A tyrosine on a helix of the target, a bacterial ATPase, is the landmark of this binding site, which also takes in phenylalanines and histidines on nearby strands and loops, and an acidic loop.

Target sequence: MIDMKRDVKSMSDREIVRVRVLNAPRELVFKTWTEPEHVDKWWGPRGFTTKTHRMEVKPGGSWHYLMIHAEHGEFDNLITYREVVRPERLVYSHGTSEEPEQFQVTVTFADEGGKTRLTMHSVWPTAEALEAVKKYGAEEGGNQTLDKMQEYAEKQAGRAT

Starting binder sequence: GREEEEAEAKLRRLQAMQARLERELERKRAGEDPDAQELAHVFFFEYLNVLIAEARVRRLREARAAQ

A model of the two together, with the target as the first chain:
């Protein structure tokens, strides 16, 4: 019998998993992740803004955007979609236009009694890479980003009612 | 070759910049500077440049070794 707690710790050397339960139906939450007029409003940690150049949400398609900080400049980002299963799953790699595949993310949108259980699972290329990004605040930045996502999506759901 | 040497040089420059940014971040955290968290997020995006440069060097070395 495999010790699942020990196995999870070993896998966590390269992984971050986040879960949020949103007061919004999953079709709406999925929309906020896949349409530029929505995702540009919430994507990124506090102090940054997002500007989409092109977004084509399909297997093999991509989302090319700038992450912008007023004092520190612009950072090129490319998300390349591997799976798109509307309205329940996205699998993509994150990188830049020069090197498109740096780390992989799976986002699932489970229906939970009319709410959405969103799970975001990122896998980094090495444990050292994950440790480095944690030193640079990836955990706090990811939490801020998902806080903004939840606030935005729930506000959109209130408008639809 | 030249492409590999250029990629390695770029990686060394990015690693040097990363080291400088890490020291600045540590200093701001030690001083409880309110901008430390936002600067850490700037450093995150700069670190992605390091990861990209590392991947490029690895890819070029593997391609050379396959010849």
């Amino acid at each position: 019998m495999i010790d699942m707690k020990r196995d999870v710790k070993s896998m966590s050397d390269r992984e971050i998993v986040r879960v949020r339960v949103l007061n919004a139906p999953r079709e709406l939450v999925f929309k906020t992740w896949t349409e530029p007029e929505h995702v540009d409003k919430w994507w990124g940690p506090r102090g940054f803004t997002t500007k989409t150049h092109r977004m084509e949400v399909k297997p093999g398609g991509s989302w090319h955007y700038l992450m912008i900080h007023a004092e520190h400049g612009e950072f090129d980002n490319l998300i390349t979609y591997r799976e798109v299963v509307r309205p329940e799953r996205l699998v993509y790699s994150h990188g830049t236009s020069e090197e498109p595949e740096q780390f992989q993310v799976t986002v699932t949108f489970a229906d939970e009694g009319g709410k959405t259980r969103l799970t975001m699972h990122s896998v980094w290329p090495t444990a050292e890479a994950l440790e480095a990004v944690k030193k640079y605040g990836a955990e706090e930045g990811g939490n801020q980003t998902l806080d903004k996502m939840q606030e935005y999506a729930e506000k959109q759901a209130g408008r639809a009612t | 070759g030249r492409e590999e040497e250029e990629a390695e040089a770029k990686l060394r420059r990015l690693q040097a910049m990363q080291a400088r940014l890490e020291r600045e971040l540590e200093r701001k955290r030690a001083g409880e500077d309110p901008d430390a968290q936002e600067l850490a997020h700037v450093f995150f995006f700069e670190y992605l440049n390091v990861l990209i440069a590392e991947a490029r060097v690895r890819r070029l070395r593997e391609a050379r070794a396959a010849q």

The binder is a 67-residue minibinder whose second helix makes most of the contacts, reaching that tyrosine, Y136, as well as target F48, H69, F75 and W124. All structures and binding effects described here come from computation, not measurement. Each design carries one swap and is compared with the baseline, the best sequence up to that point.

## Design 1: position 18

The first swap is Q to M at position 18, on helix 1, where the glutamine only grazes target Y136. Predicted affinity for the target is essentially unchanged. The methionine finds no lasting contact, so its more hydrophobic side chain probably has little chance to contribute. The starting sequence remains the baseline.

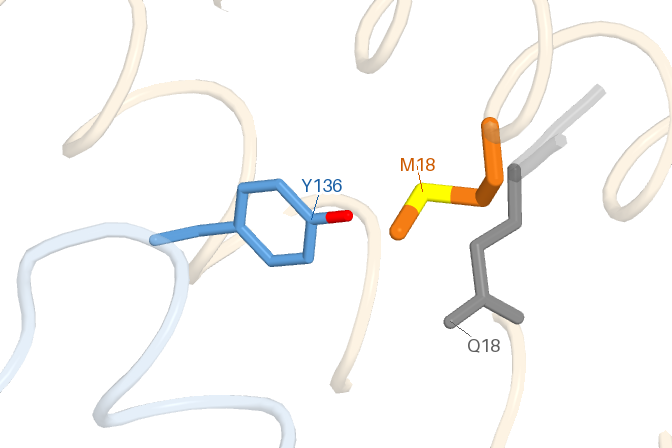
Q to M at position 18 near target Y136, with the old side chain gray, the new one orange and target residues blue. These views use one predicted model apiece and draw its polar contacts as dashes; the text counts only contacts that most of the models share.

## Design 2: position 46

E to W at position 46 replaces a helix 2 glutamate that just brushes target F75. In the prediction, this mutant looks like a wash. The tryptophan does rest against F75, but the cost of accommodating such a large ring system may cancel the benefit. The swap is not kept.

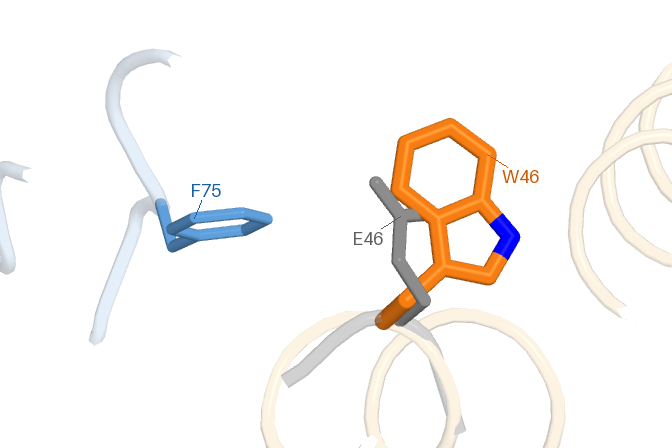
E to W at position 46, beside target F75.

## Design 3: position 43

F to L at position 43 removes a helix 2 ring that lies against target Y136. Engineered into the baseline, the swap is predicted to tighten binding. Leucine keeps the Y136 contact, while binder L48 now reaches target F103 and binder I52 reaches target G95. A smaller hydrophobic side chain may let the helix settle more closely along the site. This design becomes the baseline.

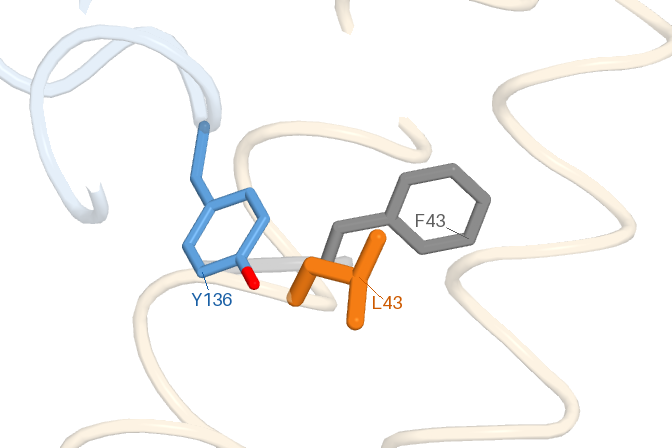
F to L at position 43, beside target Y136.

## Design 4: position 55

A to K at position 55 lengthens a helix 2 residue that touches E99 in the target's acidic loop. The binder is expected to perform like the baseline. Lysine forms a salt bridge with E99, but binder F45 loses target P45, and binder L48 loses target F103 and W124. The charge pair may merely offset the lost packing, and alanine stays.

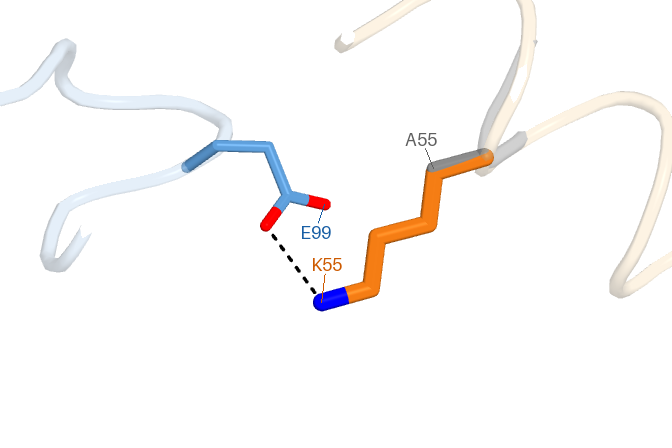
A to K at position 55 near target E99, with the old binder laid onto the new pose.

## Design 5: position 45

F to S at position 45 changes a helix 2 residue nestled among target P45, F48, M67 and F75. Computed affinity is reduced. Serine retains only F75, and binder H41 loses its packing and hydrogen bond with target G137. A small polar group probably cannot fill the hydrophobic space that the ring occupies, so F45 is retained.

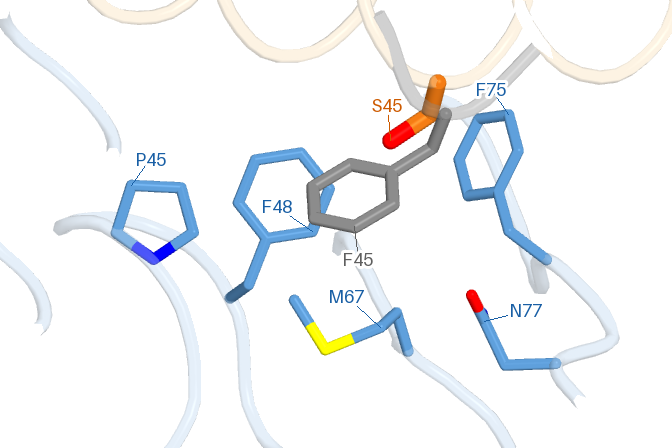
F to S at position 45, with target P45, F48, M67, F75 and N77.

## Design 6: position 22

E to F at position 22 replaces a helix 1 glutamate that both touches target Y136 and hydrogen-bonds to it. As modelled, the mutant looks like a step backward. Phenylalanine still meets Y136 but cannot make the hydrogen bond, and binder H41 loses its hold on target G137. The tyrosine seems to prefer a polar partner on this side. The baseline keeps E22.

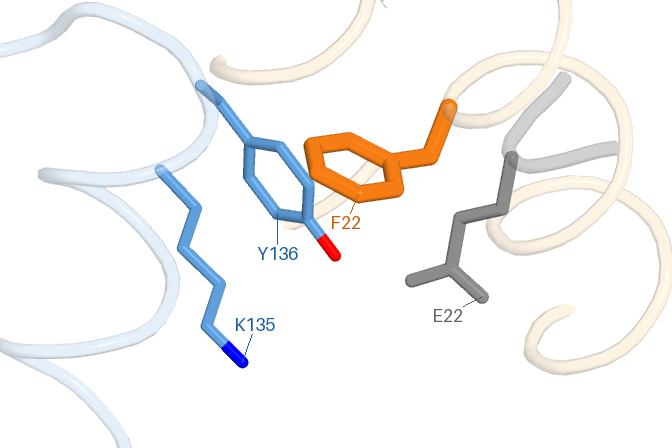
E to F at position 22, with target K135 and Y136.

## Design 7: position 42

V to Q at position 42 alters a helix 2 residue surrounded by target F48, H69, H72 and F75. The swap is predicted to loosen binding severely. No reliable arrangement of the complex emerges, so the glutamine's contacts cannot be described. A longer, polar side chain plausibly fits poorly in a ring-lined space that suits compact valine. The swap is dropped.

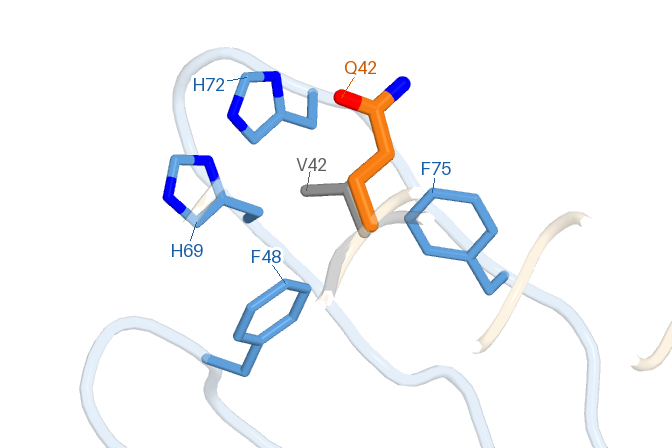
V to Q at position 42, with target F48, H69, H72 and F75.

## Design 8: position 41

H to W at position 41 enlarges a helix 2 residue that contacts target P45, F48, G137 and G141 and hydrogen-bonds to the G137 backbone. This binder is computed to underperform the baseline. Tryptophan keeps P45, F48 and G141 but gives up G137, and binder I52 leaves target G95. Extra bulk with no replacement hydrogen bond is the likely cost. Histidine stays.

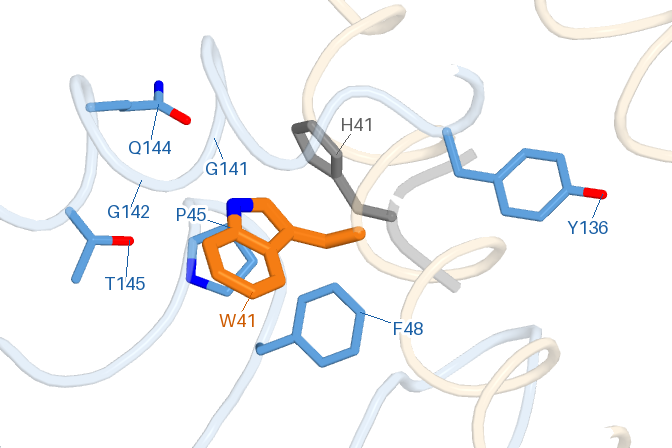
H to W at position 41, with target residues including P45, F48, G141 and Q144.

## Design 9: position 44

F to H at position 44 changes the helix 2 ring that sits against target W124, V133 and A138. Predicted affinity falls. Histidine holds V133 and A138 but not W124; binder H41 also parts from target G137, and binder L48 from target F103. This nonpolar patch probably favors the larger, more hydrophobic phenylalanine, which is retained.

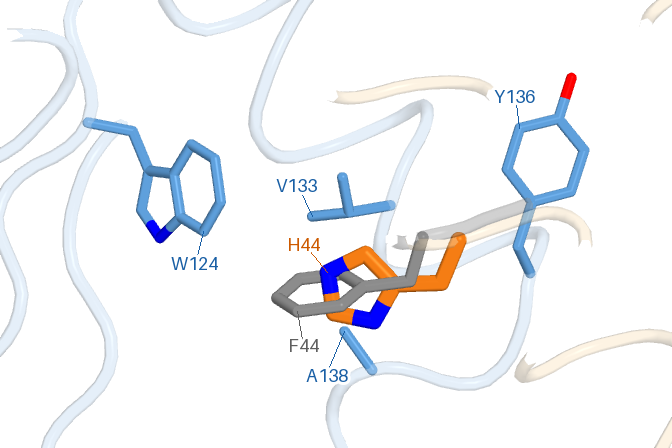
F to H at position 44, with target W124, V133, Y136 and A138.

## Design 10: position 1

G to S at position 1 modifies the binder's N-terminus, which has no stable contact with the target. The modelled effect amounts to a draw. Serine likewise finds no partner, as seems reasonable for a chain end away from the interface. The baseline is unchanged.

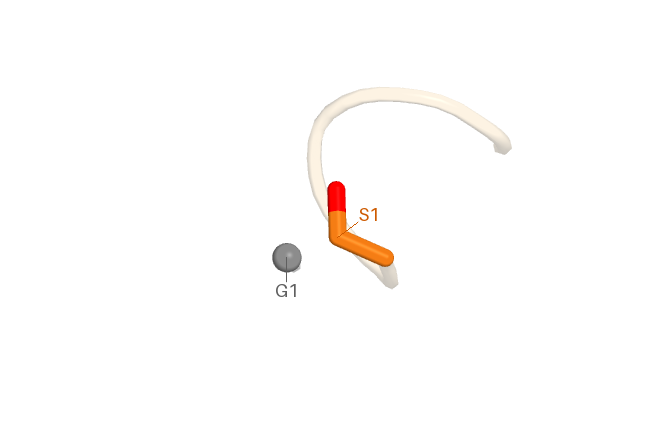
G to S at position 1, with no target residue close enough to be drawn.

## Design 11: position 46

E to L at position 46 returns to the glutamate that skims target F75. Built into the baseline, this swap greatly tightens predicted binding. Leucine packs against F75, binder M17 joins it there, binder L39 meets target H72, and the backbone of binder L48 hydrogen-bonds to target Q102.

Tryptophan also reaches F75 and removes the charge, yet brings no predicted gain. The inference is that size and shape matter too, with leucine covering the ring while leaving room for its neighbors to close in. This design, carrying L43 and L46, becomes the baseline.

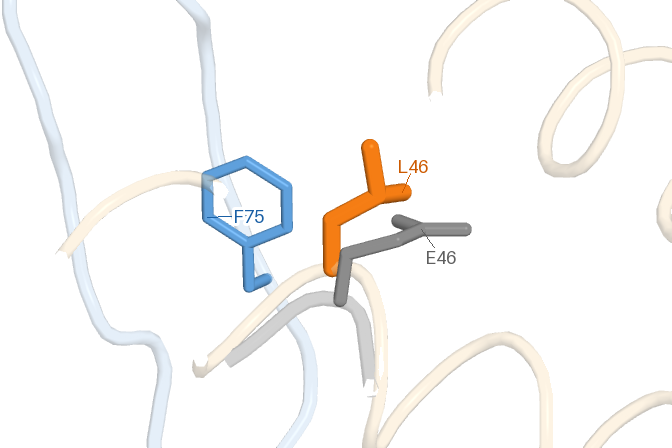
E to L at position 46, beside target F75.

## Design 12: position 38

E to K at position 38 reverses the charge of a helix 2 residue that leans on target H69 and hydrogen-bonds to it. The binder is expected to fall far short of the baseline. Lysine loses H69 and only grazes target F48. Binder L48 and I52 separate from target Q102, although binder R59 gains target E98. H69 probably needs a hydrogen-bond acceptor here, which a lysine side chain cannot supply. E38 stays.

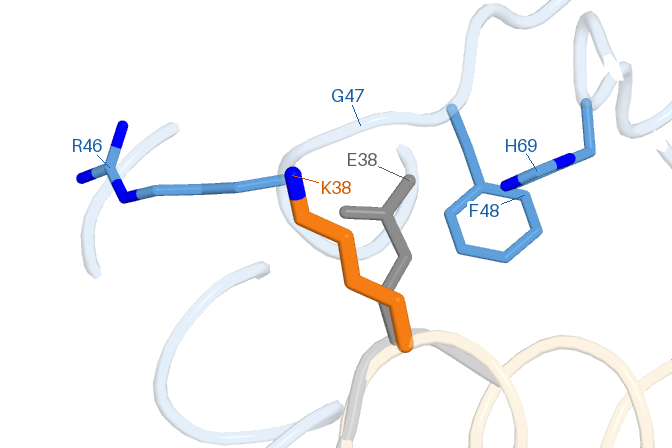
E to K at position 38, with target R46, G47, F48 and H69.

## Design 13: position 49

N to Y at position 49 replaces a helix 2 asparagine that touches target F75 and hydrogen-bonds to the backbone of target D76. Computed affinity drops sharply. Tyrosine keeps both interactions and adds packing against target D76 and T96, but binder M17 and L46 lose F75, and binder L39 loses target H72. The large ring appears to make its own contacts at its neighbors' expense. The swap is not carried forward.

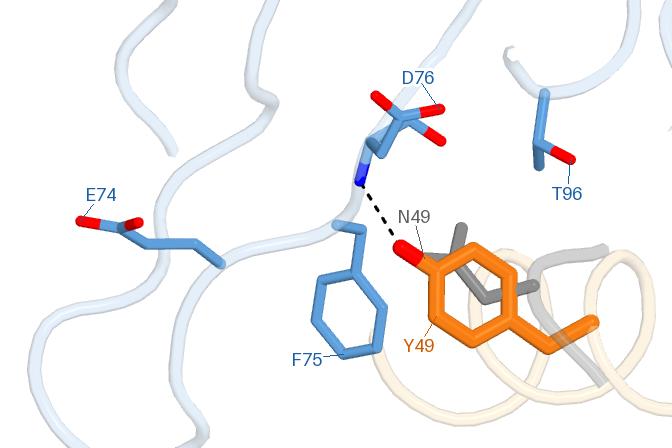
N to Y at position 49, with target E74, F75, D76 and T96.

## Design 14: position 37

Q to E at position 37 adds a negative charge early in helix 2, where the glutamine lies against target E140. In the prediction, the mutant looks no better or worse. Glutamate keeps the contact despite bringing like charges together, perhaps because solvent screens them at the edge of the site. The baseline keeps glutamine.

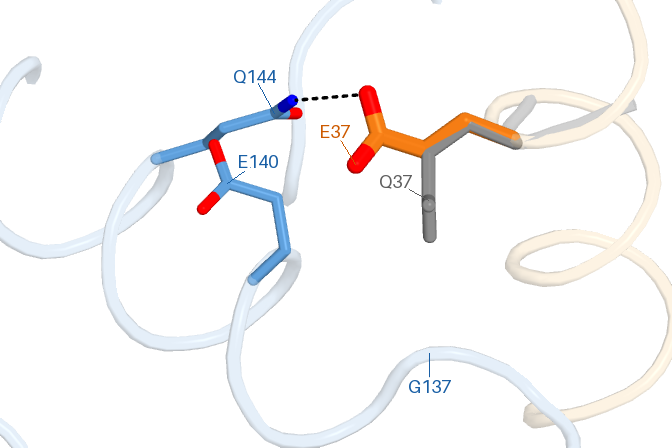
Q to E at position 37, with target G137, E140 and Q144.

## Design 15: position 39

L to Y at position 39 changes a helix 2 leucine resting on target H72. The swap loosens modelled binding. Tyrosine still contacts H72, and binder Q18 gains a hydrogen bond to target Y136, but binder L48 loses target Q102 and F103. The added bulk may tilt the helix and disturb contacts farther along it. Leucine is retained.

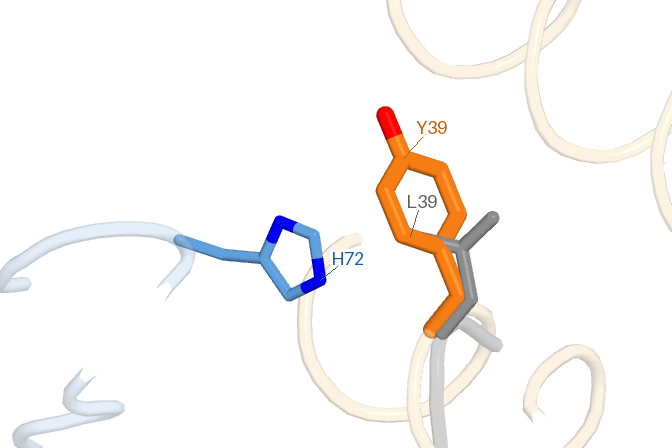
L to Y at position 39, beside target H72.

## Design 16: position 52

I to G at position 52 removes a helix 2 side chain that contacts target Q102. The binder is predicted to outperform the baseline. Glycine makes only glancing contact with target T96, E98, E99 and Q102, and the salt bridge from binder R59 to target E99 is lost. However, binder F44, F45 and N49 gain packing against target F103, N77 and D76, respectively.

Glycine usually destabilizes a helix, but here the space it frees may let the central residues seat more deeply. This design becomes the baseline, adding G52 to L43 and L46.

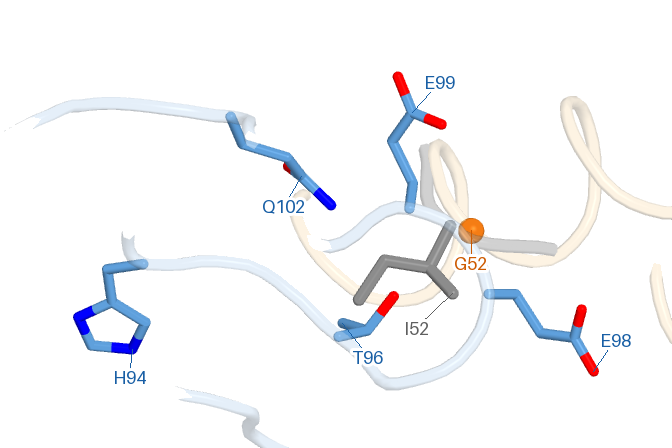
I to G at position 52, with target H94, T96, E98, E99 and Q102.

## Design 17: position 43

L to M at position 43 exchanges the leucine lying against target Y136 for an unbranched side chain. Expected affinity is about the same. Methionine makes the same contact, suggesting that either medium-sized hydrophobic residue suits the space. Leucine stays in the baseline.

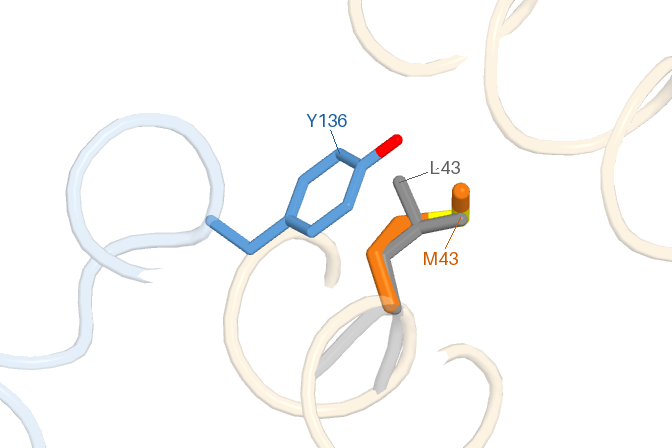
L to M at position 43, beside target Y136.

## Design 18: position 41

H to N at position 41 replaces a histidine that now touches target P45, F48, G137, E140 and G141 and hydrogen-bonds to the backbones of G137 and G141. As computed, the mutant looks like an even trade. Asparagine keeps P45 and F48 and hydrogen-bonds instead to target Q144 and the backbone of target R46. Binder Q37 picks up the G137 backbone, while binder L39 loses target H72. Unlike tryptophan, asparagine seems to compensate with new polar contacts. The swap is not kept.

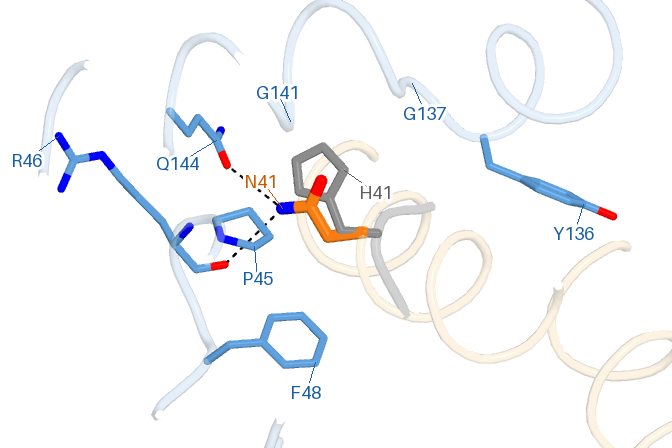
H to N at position 41, with target residues including P45, R46, F48, G137, G141 and Q144.

## The final design and what the target favors

The best binder overall is design 16, which combines F to L at position 43, E to L at position 46 and I to G at position 52. Its predicted binding is far better than that of the start, and its interface is modelled with confidence.

Final sequence: GREEEEAEAKLRRLQAMQARLERELERKRAGEDPDAQELAHVLFFLYLNVLGAEARVRRLREARAAQ

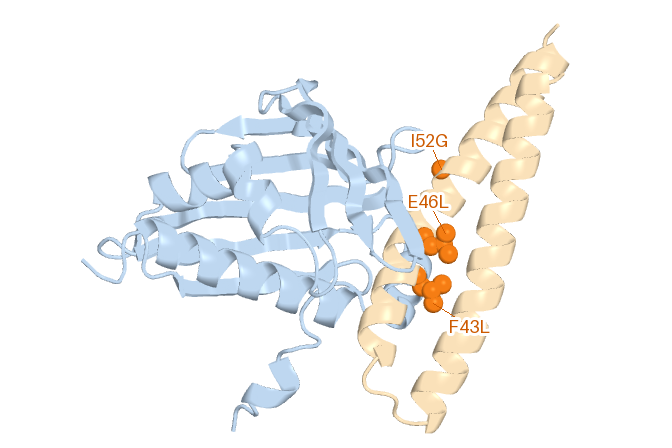
The whole final complex, with the target pale blue, the binder pale orange and the side chains that differ from the start as orange spheres.

The predictions favor a helix with a closely fitted hydrophobic center. Binder F44 and F45 supply rings for the target patches around W124 and F48, and compact V42 fits among target F48, H69, H72 and F75. Medium-sized hydrophobic residues do best alongside them: leucine or methionine at position 43 against target Y136, and leucine at position 46 against target F75.

Around this center, the predictions favor hydrogen bonds from binder E38 to target H69, binder E22 to target Y136, and binder N49 to the backbone of target D76. Position 41 takes a modest polar residue, either histidine or asparagine. At position 52, facing the acidic loop, glycine is preferred to isoleucine, while an added salt bridge from position 55 brings no computed gain.

The swaps to avoid, on these predictions, are polar replacements at binder positions 42, 44 and 45, charge reversal at 38, and bulky aromatic residues at 22, 39, 41 and 49. A larger side chain can keep or even add contacts of its own and still lower predicted affinity, apparently because this target favors a helix that sits closely along the whole site.